Fitting a minibinder to an acyl carrier protein

A protein surface that mixes oily, polar and charged side chains poses a chemical problem: a binder must cover the oily parts without stranding polar groups away from water. Here that surface belongs to an acyl carrier protein from Halobacillus, and the binder is a helical protein of 90 residues. Every structure and binding outcome below is computed, not measured.

Target sequence: MADVFDFDQFKSKKEMKKVTKENIVYEIFLSTVTYVQRHSVVYYDNPLEYITTDTSLYDLFKGDHTSFFTAFEELIQYWNIDIDLKETLPADQEFDRFSTIGDVCMFIERRVDGSNA

Starting binder: SEEELREIERYKRELKRRIARFERNMTEEEREILEAFLEAVESGEDLEEAERRFMARLEGIPLNSQYINIGFAREFLALVRLERRVRAAA

A model of the two together, with the target as the first chain:
């Protein structure tokens, strides 16, 4: 009977890794929505009912490049991502570079998982 | 085993570092809600009661913050449940 716990423990450890990874991915999505909603023109009381990874950033900001730049800057500071903002978000190309919430999420996920350290 | 318990503690420390990062964008009130939950669980309080109280307190903060805090709490509860199973098997 004690040996049955060894099998369960292996399964539980794998499950813990999966849950932790899924929570980090979810944290990326929720933090992106949080900072976008702080600065976007379109505001929702229940943003998770309306905002998905496919949601257009242009539509949320009504084309306001400055507000999006500010939201993006705050979001990357939250994640401690060190990048050249002007190179990443060239003027007048912000919504071409990042069309959807999902595009921002993928950018962050690559840098959170892509650390060489 | 002792190795399993040490690994669970490592996951707890990593989770707390992630929480501390997120807390930079919380009010003091919001930070206290999650921290009180973690303390209640670590002190051996009944998990269902701790979770119920936590959920009730969350109703007063922005919805995005509610969902992030629920995610952190869920992850912490999973670690505590695993810890209890490991200790029971010892």
């Amino acid at each position: 009977m004690a040996d049955v716990f060894d099998f369960d423990q292996f399964k539980s450890k794998k499950e813990m890794k999966k849950v932790t990874k899924e929570n980090i991915v979810y944290e990326i999505f929720l933090s992106t929505v949080t900072y976008v909603q702080r600065h976007s023109v379109v505001y929702y009381d229940n943003p998770l009912e309306y905002i998905t990874t496919d949601t257009s950033l242009y539509d949320l900001f009504k084309g306001d490049h400055t507000s999006f730049f500010t939201a993006f800057e705050e979001l990357i500071q939250y994640w401690n991502i060190d990048i050249d903002l002007k190179e990443t978000l060239p003027a007048d190309q912000e919504f071409d570079r990042f069309s959807t919430i999902g595009d921002v999420c993928m950018f962050i996920e690559r840098r959170v998982d892509g650390s060489n350290a | 085993s002792e190795e399993e318990l040490r690994e669970i503690e490592r996951y707890k420390r990593e989770l707390k570092r992630r929480i501390a990062r997120f807390e930079r964008n919380m009010t003091e009130e919001e930070r206290e809600i999650l921290e009180a939950f973690l303390e209640a669980v670590e002190s051996g309080e009944d998990l269902e009661e701790a979770e119920r109280r936590f959920m009730a307190r969350l109703e007063g903060i922005p919805l995005n913050s509610q969902y992030i805090n629920i995610g952190f709490a869920r992850e912490f509860l999973a670690l505590v449940r695993l810890e209890r199973r490991v200790r029971a098997a010892a």

Each candidate adds mutations to the baseline, the best design so far. Residues are the binder's unless marked as the target's.

How does binding shift with serine in place of Asn64 and aspartate in place of Ala89? Both sit on helix 4, where Asn64 has no steady partner and Ala89 touches target Phe5.

Result: Predicted binding shifts downward, and no reliable pose emerges. A charge beside an aromatic ring may be costly, but either mutation could be responsible.

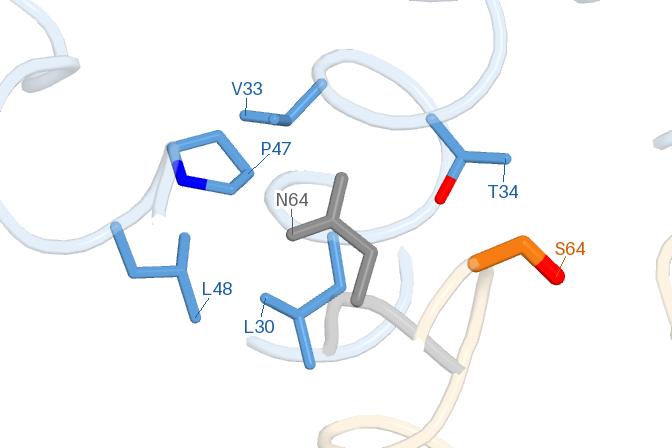
Serine in place of Asn64, overlaid on the earlier pose near target Leu30 and Thr34, with the old side chain gray, the new orange and target residues blue. Throughout, dashed lines are the polar contacts of just the one model drawn; the discussion ignores those that don't recur across predictions.

Does the target gain a stronger partner with glutamine in place of Glu7 and tryptophan in place of Arg74? Glu7, on helix 1, lies against target Lys13; Arg74, on helix 4, lacks a lasting contact.

Result: No, a weaker one is predicted, with its placement uncertain. Losing a negative charge near lysine may hurt, as may tryptophan's bulk.

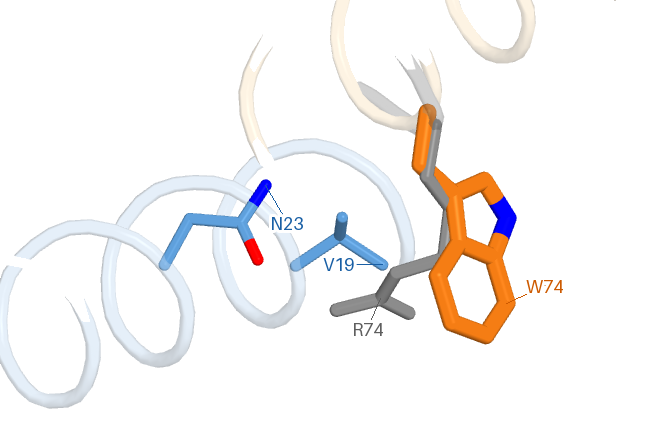
Tryptophan in place of Arg74, overlaid on the earlier pose near target Val19 and Asn23.

Do tyrosine in place of Glu51, isoleucine in place of Gly71 and alanine in place of Leu82 improve or spoil binding? Glu51, on helix 3, has no steady partner. On helix 4, Gly71's backbone hydrogen-bonds to target Asn23, and Leu82 touches target Ser12 and Met16.

Result: They improve predicted binding and become the baseline. Tyr51 meets target Phe7, Ile71 rests against target Asn23 and Tyr26, and Ala82 grazes target Phe10. The pose shifts, bringing Arg74, Leu77 and Ala78 onto target Phe5, Phe7 and Phe10, respectively. Covering these rings plausibly drives the gain.

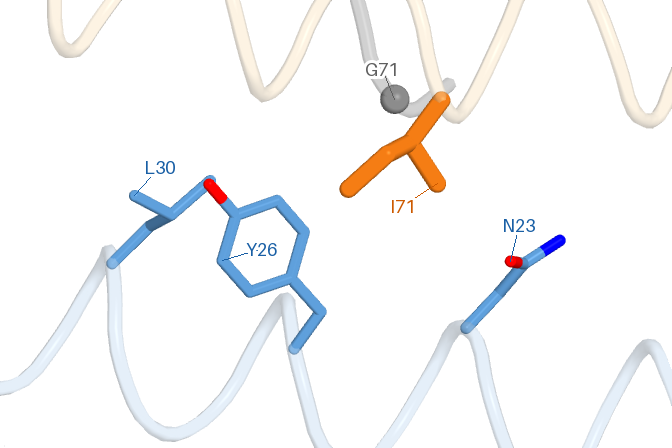
Isoleucine in place of Gly71, with target Asn23, Tyr26 and Leu30.

Does binding move with glutamine in place of Arg18, methionine in place of Arg81 and histidine in place of Arg85? On helix 1, Arg18 touches target Ile24 and forms a salt bridge with target Glu27. On helix 4, Arg81 touches target Phe7, while Arg85 bonds to the target's Asp8 and Phe10 backbone.

Result: Modelled binding falls sharply, leaving no dependable pose. Lost charge pairing is a likely contributor.

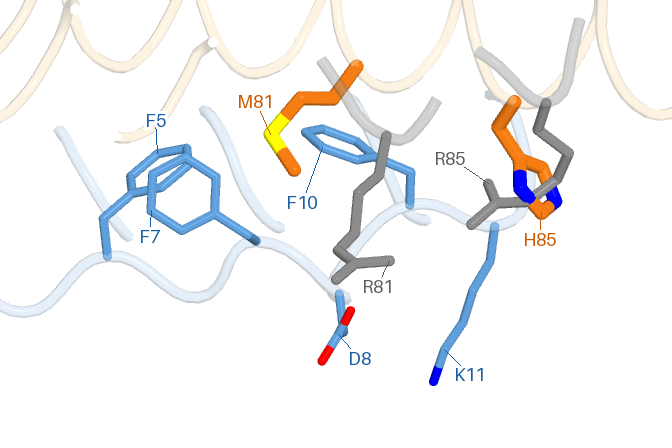
Methionine in place of Arg81 and histidine in place of Arg85, with target Phe7, Asp8 and Phe10.

Do arginine in place of Glu14, on helix 1, and glutamine in place of Phe76, on helix 4, make a stronger partner? Neither original residue consistently touches the target.

Result: Yes, a far stronger one is predicted, and both mutations are kept. Arg14 hydrogen-bonds to the backbone of target Gly114, while Gln76 finds no steady partner. That bond or the changed charge may help, though the contacts hardly explain so large a gain.

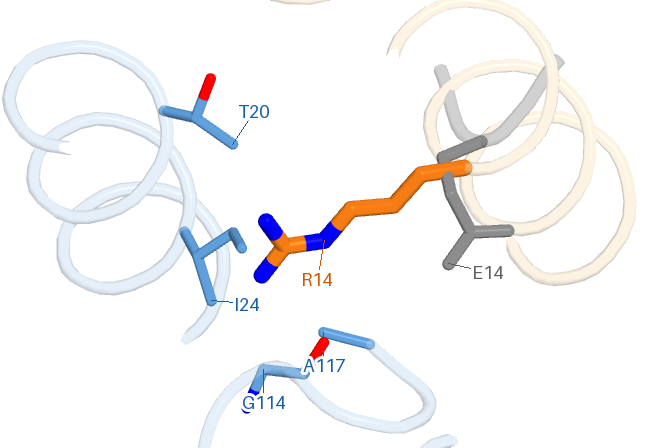
Arginine in place of Glu14, with target Thr20, Ile24 and Gly114.

Do glutamine in place of Glu9 and valine in place of Ile68 help or harm? Glu9, on helix 1, has no regular target contact; Ile68, on helix 4, leans on target Leu30.

Result: They harm predicted binding badly, and the pose is unresolved. Valine is only one carbon smaller, and the contacts leave the drop unexplained.

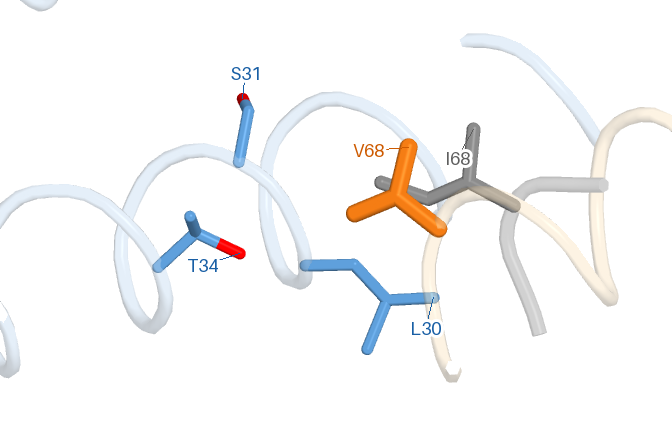
Valine in place of Ile68, with target Leu30, Ser31 and Thr34.

How does binding respond to isoleucine in place of Tyr11 and phenylalanine in place of Ile68? Tyr11, on helix 1, spans target Met16, Lys17 and Thr20, while Ile68 touches target Leu30.

Result: Computed binding drops steeply, with no trustworthy pose. Isoleucine may lack tyrosine's reach, or phenylalanine may crowd its neighbours.

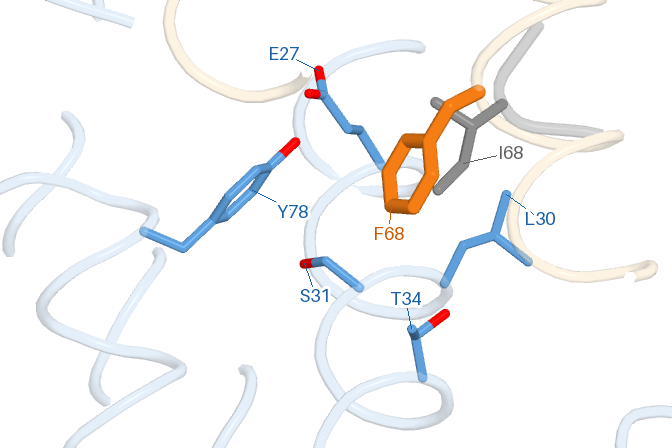
Phenylalanine in place of Ile68, overlaid on the earlier pose near target Glu27, Leu30 and Ser31.

Is the binder stronger with leucine in place of Ile71 and glutamate in place of Arg85? Ile71 touches target Asn23 and Tyr26; Arg85 pairs with target Asp8.

Result: No, it is predicted to be about equivalent, so the baseline stays. Leu71 keeps isoleucine's partners and reaches target Glu27. Glu85 trades the salt bridge for contact with target Ser12, while Glu7 gains bridges to target Lys13 and Lys17. Arg85's bridge thus seems dispensable, or compensated.

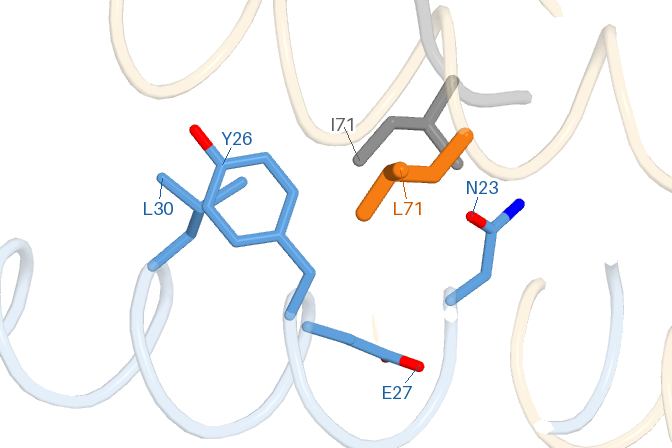
Leucine in place of Ile71, with target Asn23, Tyr26 and Glu27.

Do tyrosine in place of Arg18 and tryptophan in place of Asn64 improve or spoil binding? Arg18 pairs with target Glu27. Asn64 now hydrogen-bonds to the target's Thr34 and Leu30 backbone, beside target Val33 and Leu48.

Result: They severely spoil modelled binding, and no clear pose remains. Bulky rings probably cannot reproduce these polar links.

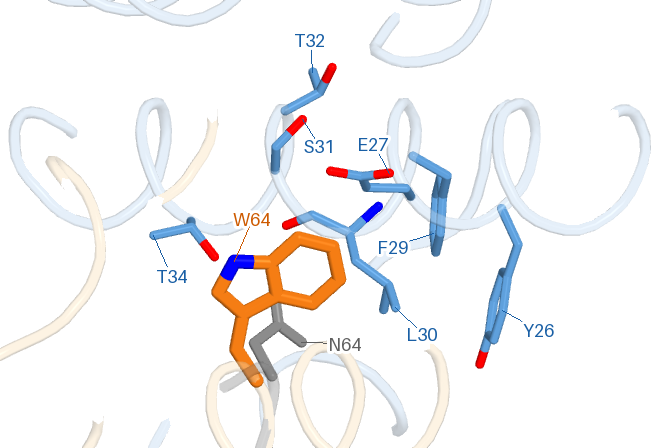
Tryptophan in place of Asn64, overlaid on the earlier pose near target Leu30 and Thr34.

How does binding shift with alanine in place of Arg52 and serine in place of Ile71? Arg52, on helix 3, lacks a steady partner; Ile71 covers target Asn23 and Tyr26.

Result: Predicted binding shifts far downward, without a settled pose. Small, polar serine is the likelier cause, since it offers an aromatic ring little cover.

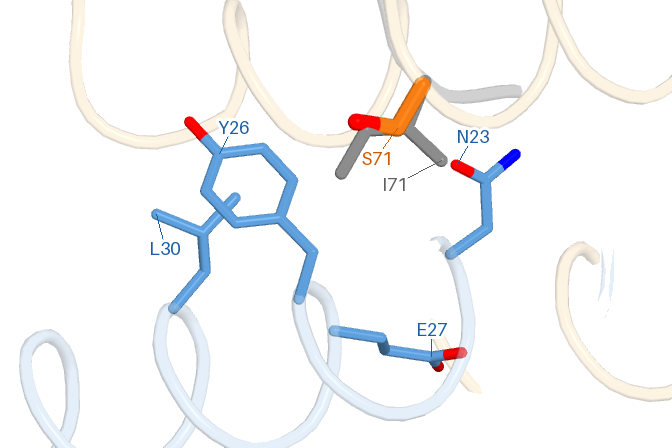
Serine in place of Ile71, with target Asn23 and Tyr26.

Would arginine in place of Glu7 and phenylalanine in place of Leu79 give a stronger partner? Glu7 touches target Lys13 and Met16; Leu79, on helix 4, touches target Phe10.

Result: No, a far weaker one is expected, with no reliable placement. Arginine may repel the target's lysines, and phenylalanine may fit poorly.

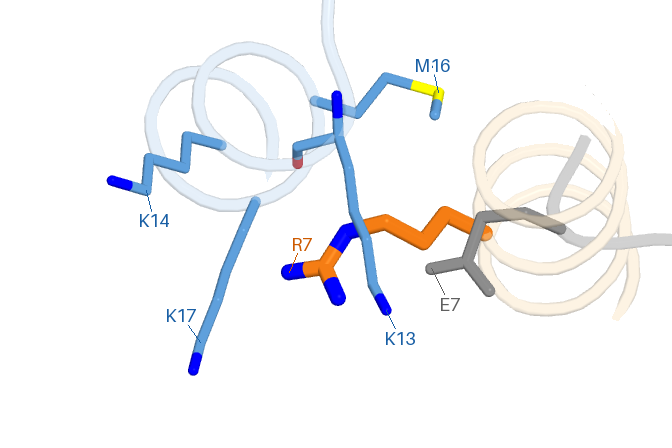
Arginine in place of Glu7, overlaid on the earlier pose near target Lys13, Met16 and Lys17.

Do valine in place of Ile68 and histidine in place of Arg81 help or harm? The original residues touch target Leu30 and Phe7, respectively.

Result: They help predicted binding and join the baseline. Val68 still meets target Leu30, His81 touches target Phe7 and Asp8, and Glu48 reaches that same phenylalanine. Valine's earlier setback on the same baseline therefore seems to depend on its companion, Gln9; here, histidine's ring may suit the aromatic patch.

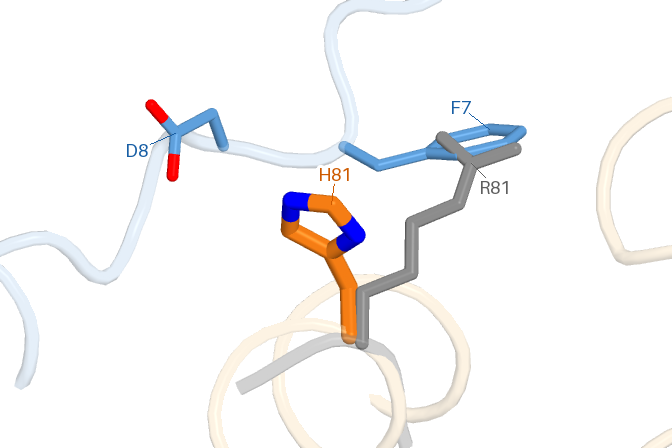
Histidine in place of Arg81, with target Phe7 and Asp8.

Does binding move with leucine in place of Asn64 and alanine in place of Ile71? Asn64 hydrogen-bonds to the target's Thr34 and Leu30 backbone; Ile71 lies against target Asn23 and Tyr26.

Result: Computed binding moves sharply down. Leu64 nestles among target Leu30, Val33, Thr34 and Leu48 without those hydrogen bonds, and Ala71 only brushes isoleucine's partners. Either loss could matter.

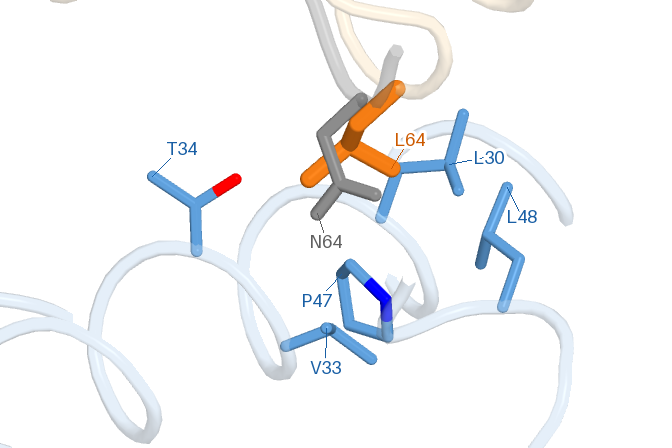
Leucine in place of Asn64, with target Leu30, Val33, Thr34 and Leu48.

Do serine in place of Arg14 and isoleucine in place of Arg21 make a stronger partner? Arg14 now only skims target Thr20, Ile24 and Asn116. Arg21, also on helix 1, rests on target Tyr78 and Trp79 and hydrogen-bonds to target Ala117's backbone.

Result: No, a much weaker one is predicted, its pose uncertain. Isoleucine lacks arginine's length and its positive charge, which attracts aromatic rings; losing Arg14 may also contribute.

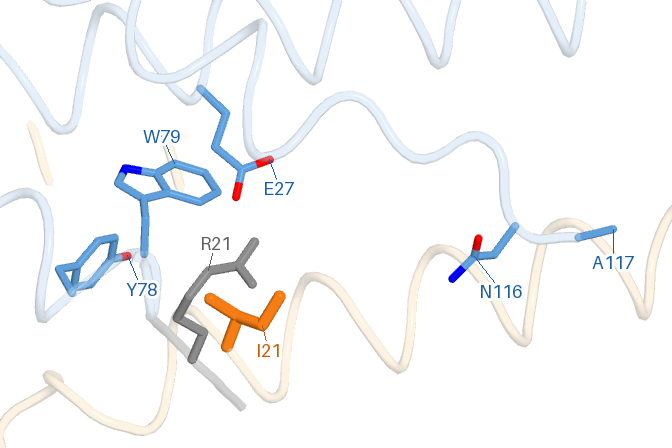
Isoleucine in place of Arg21, with target Tyr78, Trp79 and Ala117.

Do leucine in place of Tyr67 and histidine in place of Asn69, both on helix 4, improve or spoil binding? Tyr67 touches target Met1, Leu30 and Leu48; Asn69 has no lasting contact.

Result: They improve modelled binding and are carried forward. Leu67 keeps only target Leu30, and His69 gains no steady partner. The contacts do not explain this, though leucine generally favors helices.

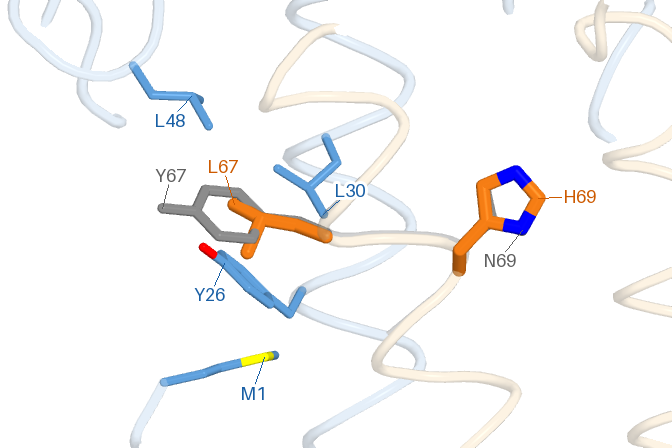
Leucine in place of Tyr67 and histidine in place of Asn69, with target Met1, Leu30 and Leu48.

How does binding shift with alanine in place of Ile71 and arginine in place of His81? Ile71 meets target Asn23 and Tyr26; His81 meets target Phe7 and Asp8.

Result: Predicted binding shifts far downward. Ala71 retains only target Tyr26, and Arg81 scarcely reaches target Phe7. Looser packing at both sites is a plausible cause.

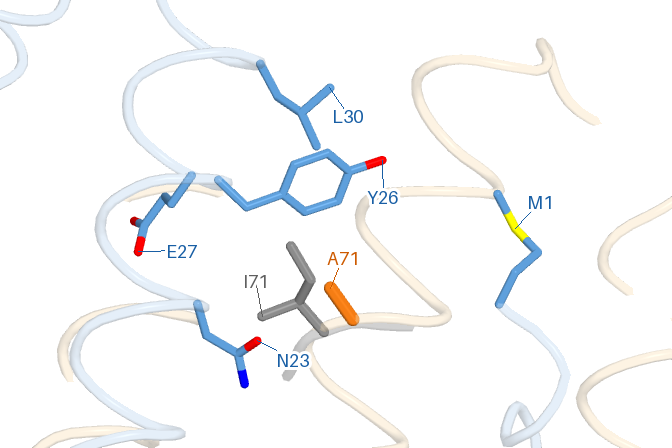
Alanine in place of Ile71, with target Asn23 and Tyr26.

The best design carries Arg14, Tyr51, Leu67, Val68, His69, Ile71, Gln76, His81 and Ala82. It is predicted to bind far better than the starting binder, through a confidently modelled interface.

Final sequence: SEEELREIERYKRRLKRRIARFERNMTEEEREILEAFLEAVESGEDLEEAYRRFMARLEGIPLNSQLVHIIFAREQLALVHAERRVRAAA

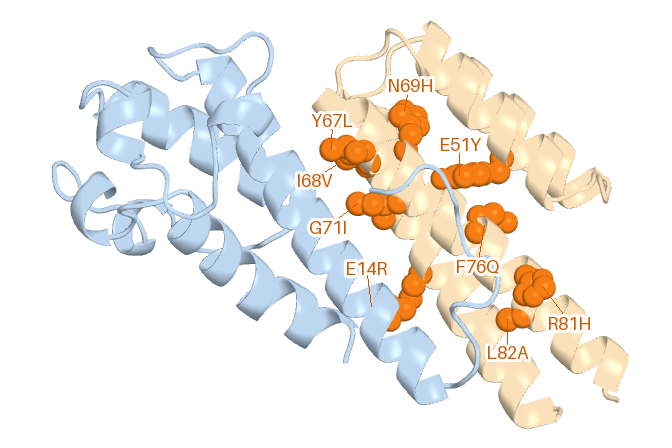
The whole final complex, with the target pale blue, the binder pale orange and side chains that differ from the start as orange spheres.

Because mutations always come in groups here, each position's preference is an inference. On helix 4, the predictions favor isoleucine or leucine at 71 against target Asn23 and Tyr26, modest aliphatic residues at 67 and 68 against target Leu30, and hydrogen-bonding asparagine at 64. They also favor covering the target's Phe5, Phe7 and Phe10 loop with Tyr51, Arg74, Leu77, Ala78, Leu79 and His81.

On helix 1, they favor glutamate at 7 near target Lys13, tyrosine at 11 across target Met16, arginine at 18 for target Glu27 and arginine at 21 against target Tyr78 and Trp79. Arg14 and Gln76 are best kept together. The predictions argue against small residues at 71, aromatic bulk at 64, 68 or 79, positive charge at 7 and removing the charge at 18 or 21.